Designing a minibinder against bacterial flavodoxin

The binder covers an acidic patch of flavodoxin, a small bacterial electron carrier, where a loop bearing a tryptophan and an isoleucine leads into a helical stretch rich in aspartate, glutamate and asparagine. The binder has 88 residues and three helices. All structures here are predictions, and all outcomes are computed from them rather than measured.

Target sequence: MNKTAIFYGSSTGNTESVAKQIAKLLNADVFDVADNPVEELKNYDNLIFGASTWGIGDLQDDWDNYISELENTDLSGKVCAIFGLGDGASYADSFVDGIGTIYKAIENKGCKIAGFVETTGYDYEASTAEIDGKFVGLPLDEDNESNLTNDRIDKWVEQLKAEFK

Starting binder: GEEAAHEERIRQQLMARGREQLAVYQRALARLLRSGPKGDPEARREFERQIRAMIPAYEEYLRIAEAGRMEAATQSLKRERRAAFDQD

Structure prediction before any mutation:
Amino acid sequence: MNKTAIFYGSSTGNTESVAKQIAKLLNADVFDVADNPVEELKNYDNLIFGASTWGIGDLQDDWDNYISELENTDLSGKVCAIFGLGDGASYADSFVDGIGTIYKAIENKGCKIAGFVETTGYDYEASTAEIDGKFVGLPLDEDNESNLTNDRIDKWVEQLKAEFK
Amino acid sequence: GEEAAHEERIRQQLMARGREQLAVYQRALARLLRSGPKGDPEARREFERQIRAMIPAYEEYLRIAEAGRMEAATQSLKRERRAAFDQD
Repeated sequence: MNKTAIFYGSSTGNTESVAKQIAKLLNADVFDVADNPVEELKNYDNLIFGASTWGIGDLQDDWDNYISELENTDLSGKVCAIFGLGDGASYADSFVDGIGTIYKAIENKGCKIAGFVETTGYDYEASTAEIDGKFVGLPLDEDNESNLTNDRIDKWVEQLKAEFK
Repeated sequence: GEEAAHEERIRQQLMARGREQLAVYQRALARLLRSGPKGDPEARREFERQIRAMIPAYEEYLRIAEAGRMEAATQSLKRERRAAFDQD
């Protein structure tokens, strides 16, 4: 598997912990978007983006600036995947919409997007991350379904090993 | 120069995103006010409080950003978001 990096934004540490867990399983480098790691995007063939959803489609605070830098980046030839933390009980009608926000930022930048997840087993009403009947990234719910997180990550990582360059 | 053009492009993209998010919260509030009671009343009240807080937060963000003060705009939004969602 070619060089892989994870770019995450985290306020309470939950997203950081997930990013580091995934990185260990993929032998990936990890970058905090708070450090504005735009130049680092060029050094990797496989990119993973991670953020929690706040409110309705808002990303974690450090993504406010970074999302626009990402939108201005040519991702030709790269494979990208997204994970996001959400709360399916409190935000059932906008569950993990942050995944959808990141997807929209990168979908036309020349990359292949990997890591689509079946909606089966998730308890929610609506999400912008659901496109054509699948999530366009990995939803995780540490507030209501934390007991499922490790299995969801393990399965997703095995899927990414097959889809990444 | 090129750096000033890049900064202006970023500012315009952030403002466009901010306008989109303002509209999202406005539509969510309108939907909430039209719907009958459902689920836990305390959870519904908290959700309404959060939505009502984010609308003026994004209005202020856009006002500061339009004045060209993007760092101040970003700090204003972060402050209001933290207060609205109580994630300390």

Each design makes one swap in the best design so far and is compared with it. Only a swap that scores above it is carried forward.

Problem. How does Arg17His, in the binder's first helix, compare with the start?

Solution. It scores below the start. Arg17 lies against target Ile67 and forms a salt bridge with Glu71. Histidine is shorter and mostly uncharged, so it probably cannot replace that bridge, though the variant's placement is too uncertain to show its contacts.

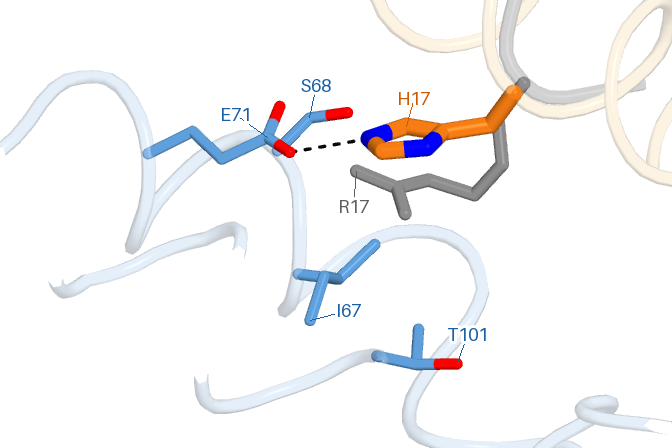
Arg17His near target Ile67, Ser68, Glu71 and Thr101, with the old side chain gray, the new one orange and target residues blue. These views use one predicted model apiece and draw its polar contacts as dashes; some don't hold up in repeat predictions, and the text doesn't count them.

Problem. What does Arg9Glu, a charge reversal in the first helix, do?

Solution. The design scores about level with the start. Either side chain only grazes target Asn72, which suggests that charge matters little at this edge of the interface.

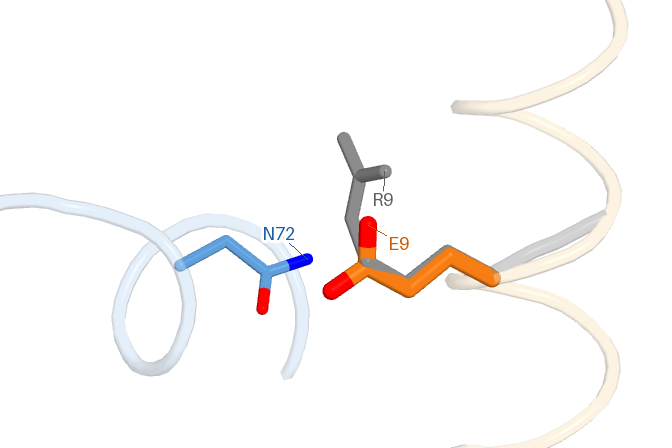
Arg9Glu beside target Asn72.

Problem. What follows from Met54Lys in the second helix?

Solution. This design scores far below the start. Met54 only brushes target Asp58, and the lysine variant has no reliable predicted placement, so the contacts do not explain the drop. Methionine may support the binder's own helical packing, where a charge would be costly.

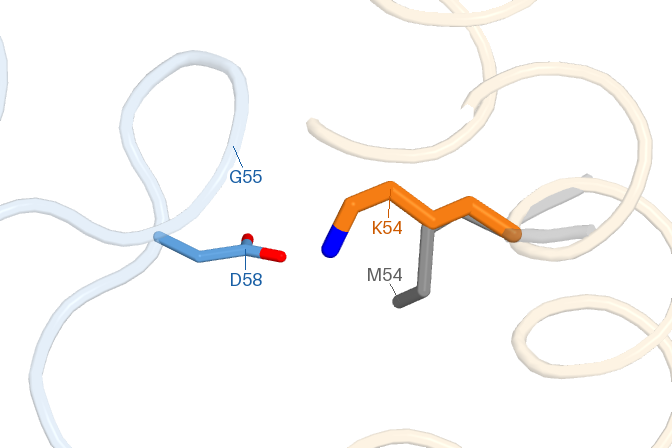
Met54Lys near target Gly55 and Asp58, with the variant laid onto the earlier design's pose.

Problem. How does Arg82Tyr fare in the third helix?

Solution. It scores much the same as the start. Arg82 forms a salt bridge with target Asp61, while tyrosine makes no lasting contact. The bridge seems dispensable, perhaps because binder Arg81 also pairs with Asp61.

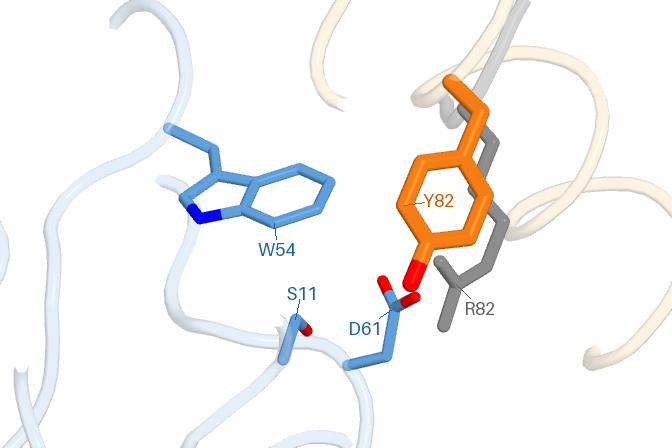
Arg82Tyr near target Ser11, Trp54 and Asp61.

Problem. What is the effect of Thr74Phe, also in the third helix?

Solution. The design scores above the start, and Phe74 is kept. Threonine has no consistent contact with the target, but the larger ring rests against target Asp64 and Asn65. It likely helps by covering surface that the short side chain cannot reach.

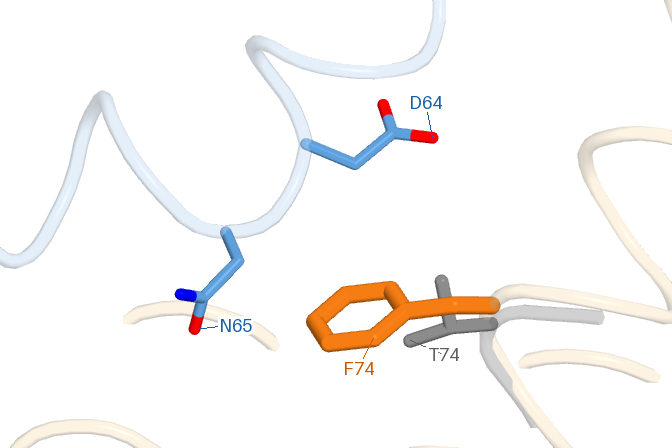
Thr74Phe beside target Asp64 and Asn65.

Problem. How does Arg9Ile, in the first helix, affect the Phe74 design?

Solution. It scores on a par with the best design so far. Isoleucine skims target Asn72 just as arginine does, and binder Ile10 gains contact with that residue. Positive, negative and hydrophobic side chains all appear tolerated here.

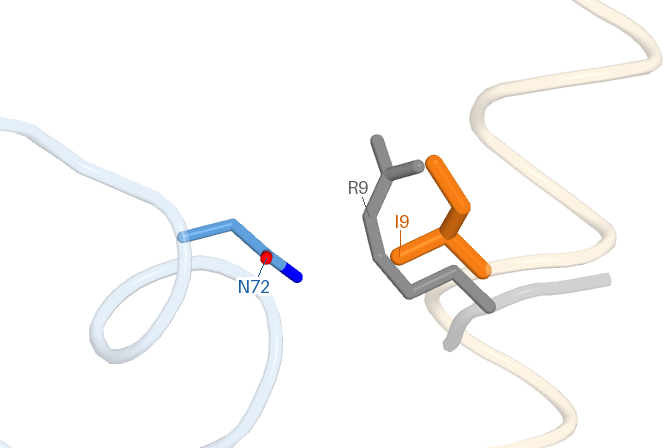
Arg9Ile beside target Asn72.

Problem. What comes of Tyr58Phe in the binder's second helix?

Solution. The result scores below the best design so far. Tyrosine touches target Asp58 and hydrogen-bonds to it. Phenylalanine keeps the touch but lacks the hydroxyl, and added contact between binder Gln21 and Asp58 does not compensate. The carboxylate appears to need a polar partner here.

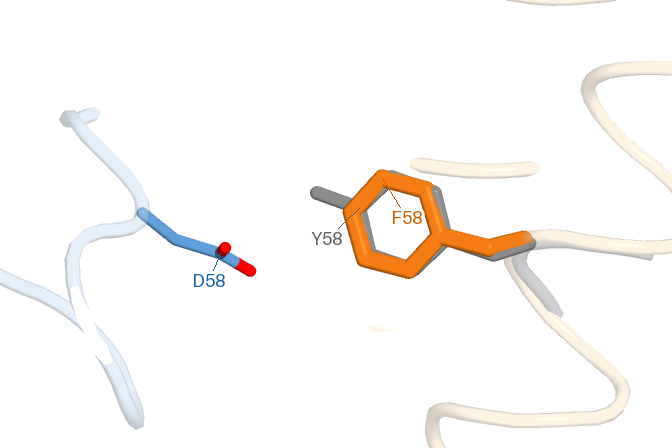
Tyr58Phe beside target Asp58.

Problem. What does His6Arg do near the beginning of the first helix?

Solution. The design scores about even with the best so far. A hydrogen bond to target Glu69 becomes a salt bridge, while binder Ile10 loses contact with target Ser68 and Glu69. The gain and loss may cancel.

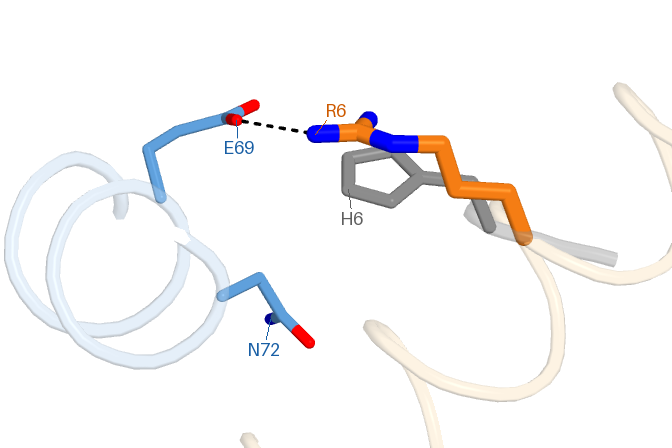
His6Arg near target Glu69 and Asn72.

Problem. How does Leu14Lys fare in the first helix?

Solution. It scores above the best design so far, so Lys14 joins Phe74. Leucine simply rests against target Ser68. Lysine lies along target Asn65 and hydrogen-bonds to its side chain and backbone. Binder Arg17 also gains hydrogen bonds to target Ser68 and the Asp64 backbone, plus a salt bridge with Asp64, although Phe74 loses touch with Asp64. This polar surface seems better served by a network of donors than by leucine.

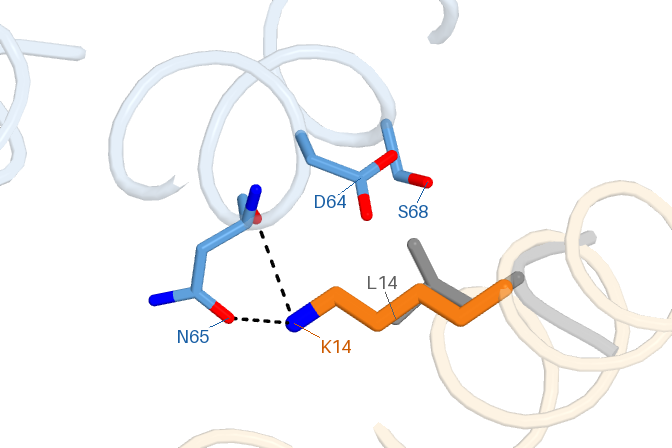
Leu14Lys near target Asp64, Asn65 and Ser68.

Problem. What happens with Lys78Met in the third helix?

Solution. This design scores below the best so far. Both side chains lean on target Asp61, but binder Arg17 loses its salt bridge with target Asp64. Methionine offers similar length without the charge, so a positive group is probably useful among these aspartates even without a direct bridge.

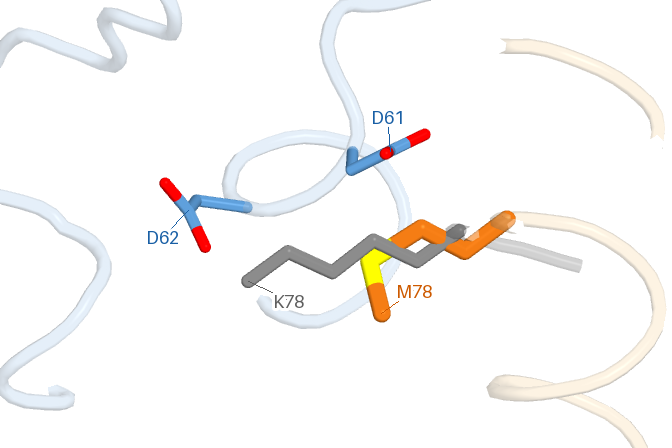
Lys78Met near target Asp61 and Asp62.

Problem. Does Phe74Tyr, in the third helix, change the outcome?

Solution. Hardly, as it scores level with the best design so far, and Phe74 stays. Both rings sit against target Asp61 and Asn65, and tyrosine adds a hydrogen bond to Asp62. The ring seems to supply the benefit, with the hydroxyl perhaps only trading water for a similar partner.

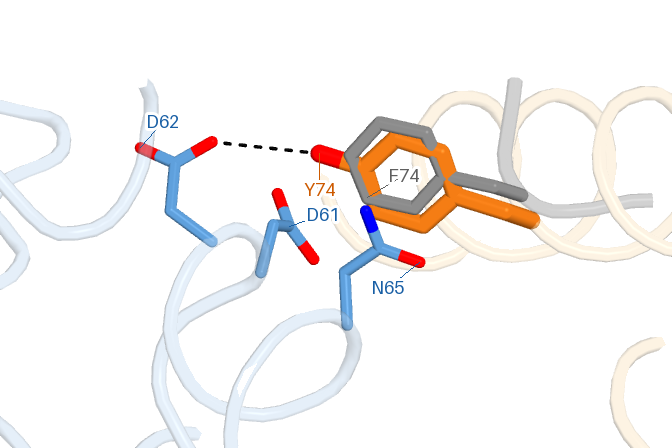
Phe74Tyr near target Asp61, Asp62 and Asn65.

Problem. What is the result of Arg17Ala in the first helix?

Solution. It scores far below the best design so far. Arginine bridges to target Asp64 and Glu71, hydrogen-bonds to Ser68 and the Asp64 backbone, and touches Ile67. Alanine holds none of these contacts, and binder Ile10 slips off target Glu69. Binder Lys14 picks up the Asp64 backbone, evidently too little to compensate. Together with the histidine result, this points to a need for arginine's reach and charge.

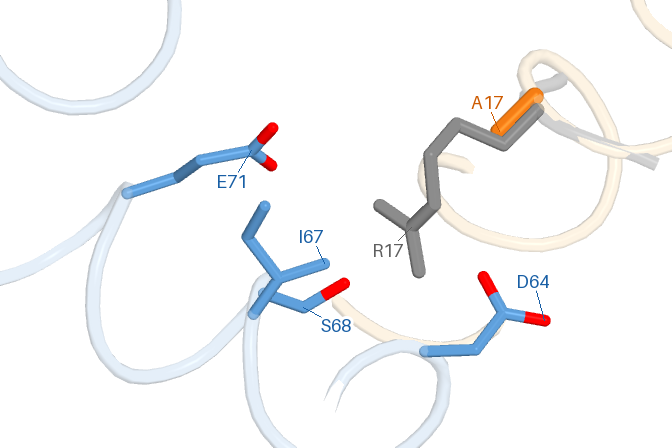
Arg17Ala near target Asp64, Ile67, Ser68 and Glu71.

Problem. How does Gln21Arg compare, further along the first helix?

Solution. The design scores above the best so far, and Arg21 is kept. Glutamine hydrogen-bonds to target Asp58 and the Ile56 backbone. Arginine preserves the backbone bond, forms a salt bridge with Asp58, and lies along Gly57 and Asp58. The gain plausibly comes from adding charge and a closer fit while retaining the hold on the loop.

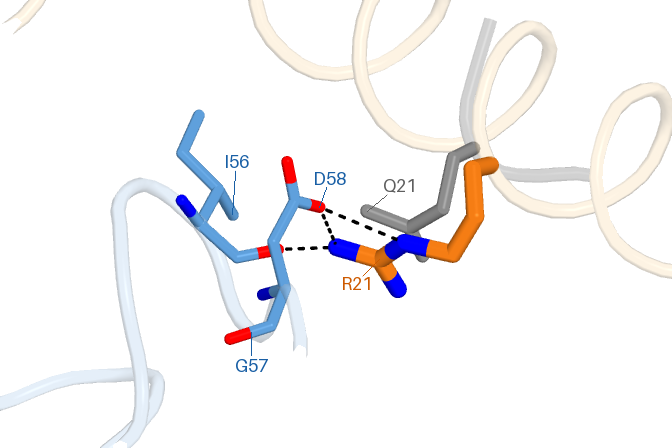
Gln21Arg beside target Ile56, Gly57 and Asp58.

Problem. What does Tyr58Arg do in the binder's second helix?

Solution. It scores about the same as the best design so far, so Tyr58 remains. The hydrogen bond to target Asp58 becomes a salt bridge. Binder Arg81 loses its bridges to target Asp58, Asp61 and Asp64, instead touching Asp61 and bonding to the Leu59 backbone, while binder Lys78 gains a bridge to Asp62. These shifts may offset each other. Unlike phenylalanine, arginine can still donate a hydrogen bond, which may explain why it is tolerated.

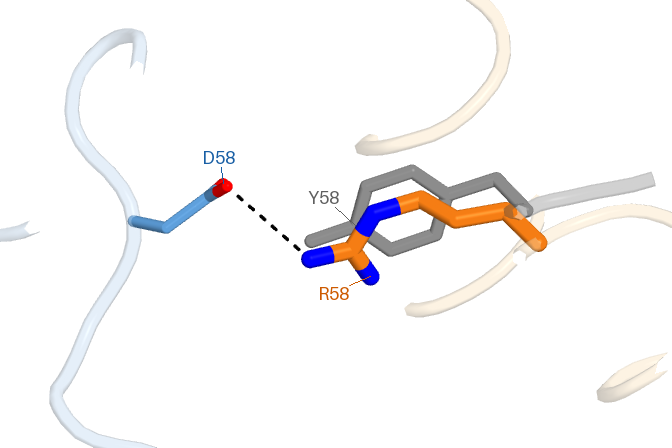
Tyr58Arg beside target Asp58.

Problem. What is the effect of Gln13Lys in the first helix?

Solution. This design scores below the best so far. Glutamine hydrogen-bonds to target Asn72, whereas lysine merely rests against Ser68. Binder His6 gains a bond to Asn72 without restoring the loss. An amide apparently suits this spot better than another positive charge.

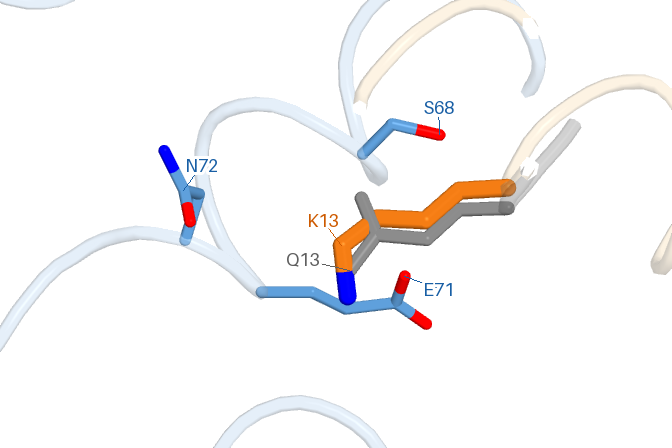
Gln13Lys near target Ser68, Glu71 and Asn72.

The best design overall carries Thr74Phe, Leu14Lys and Gln21Arg. It scores far above the start, and its interface is predicted with confidence.

Final binder: GEEAAHEERIRQQKMARGRERLAVYQRALARLLRSGPKGDPEARREFERQIRAMIPAYEEYLRIAEAGRMEAAFQSLKRERRAAFDQD

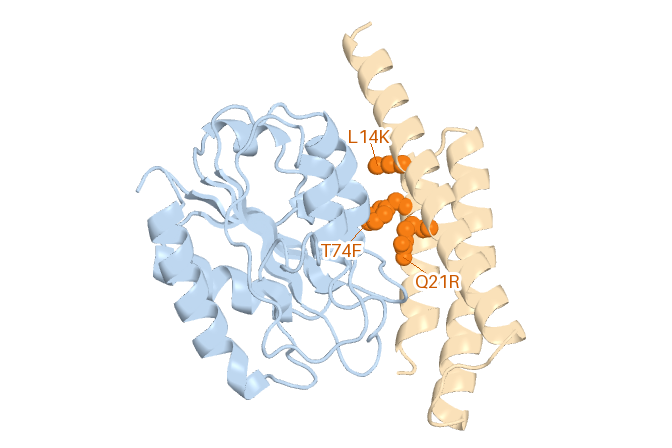
The final complex, with the target pale blue, the binder pale orange and the side chains that differ from the start as orange spheres.

For this target, the predictions favor long, positive side chains placed where they can also form hydrogen bonds: binder Lys14 at target Asn65, Arg17 at Asp64 and Ser68, and Arg21 at Asp58 and the loop backbone. They also favor an aromatic ring at binder position 74, lysine at 78, glutamine at 13 and a hydrogen-bond donor at 58. In the final model, binder Val24, Tyr25, Phe47 and Ile51 surround target Ile56, and Arg81 bridges the nearby aspartates, though no swap tests these positions.

Binder positions 6, 9 and 82 look more forgiving. The predictions argue against shortening Arg17, removing the charge at 78 or leaving position 58 without a polar group. They also warn against adding positive charge indiscriminately, since lysine is unfavorable at 13 and strongly so at 54, even on this acidic surface.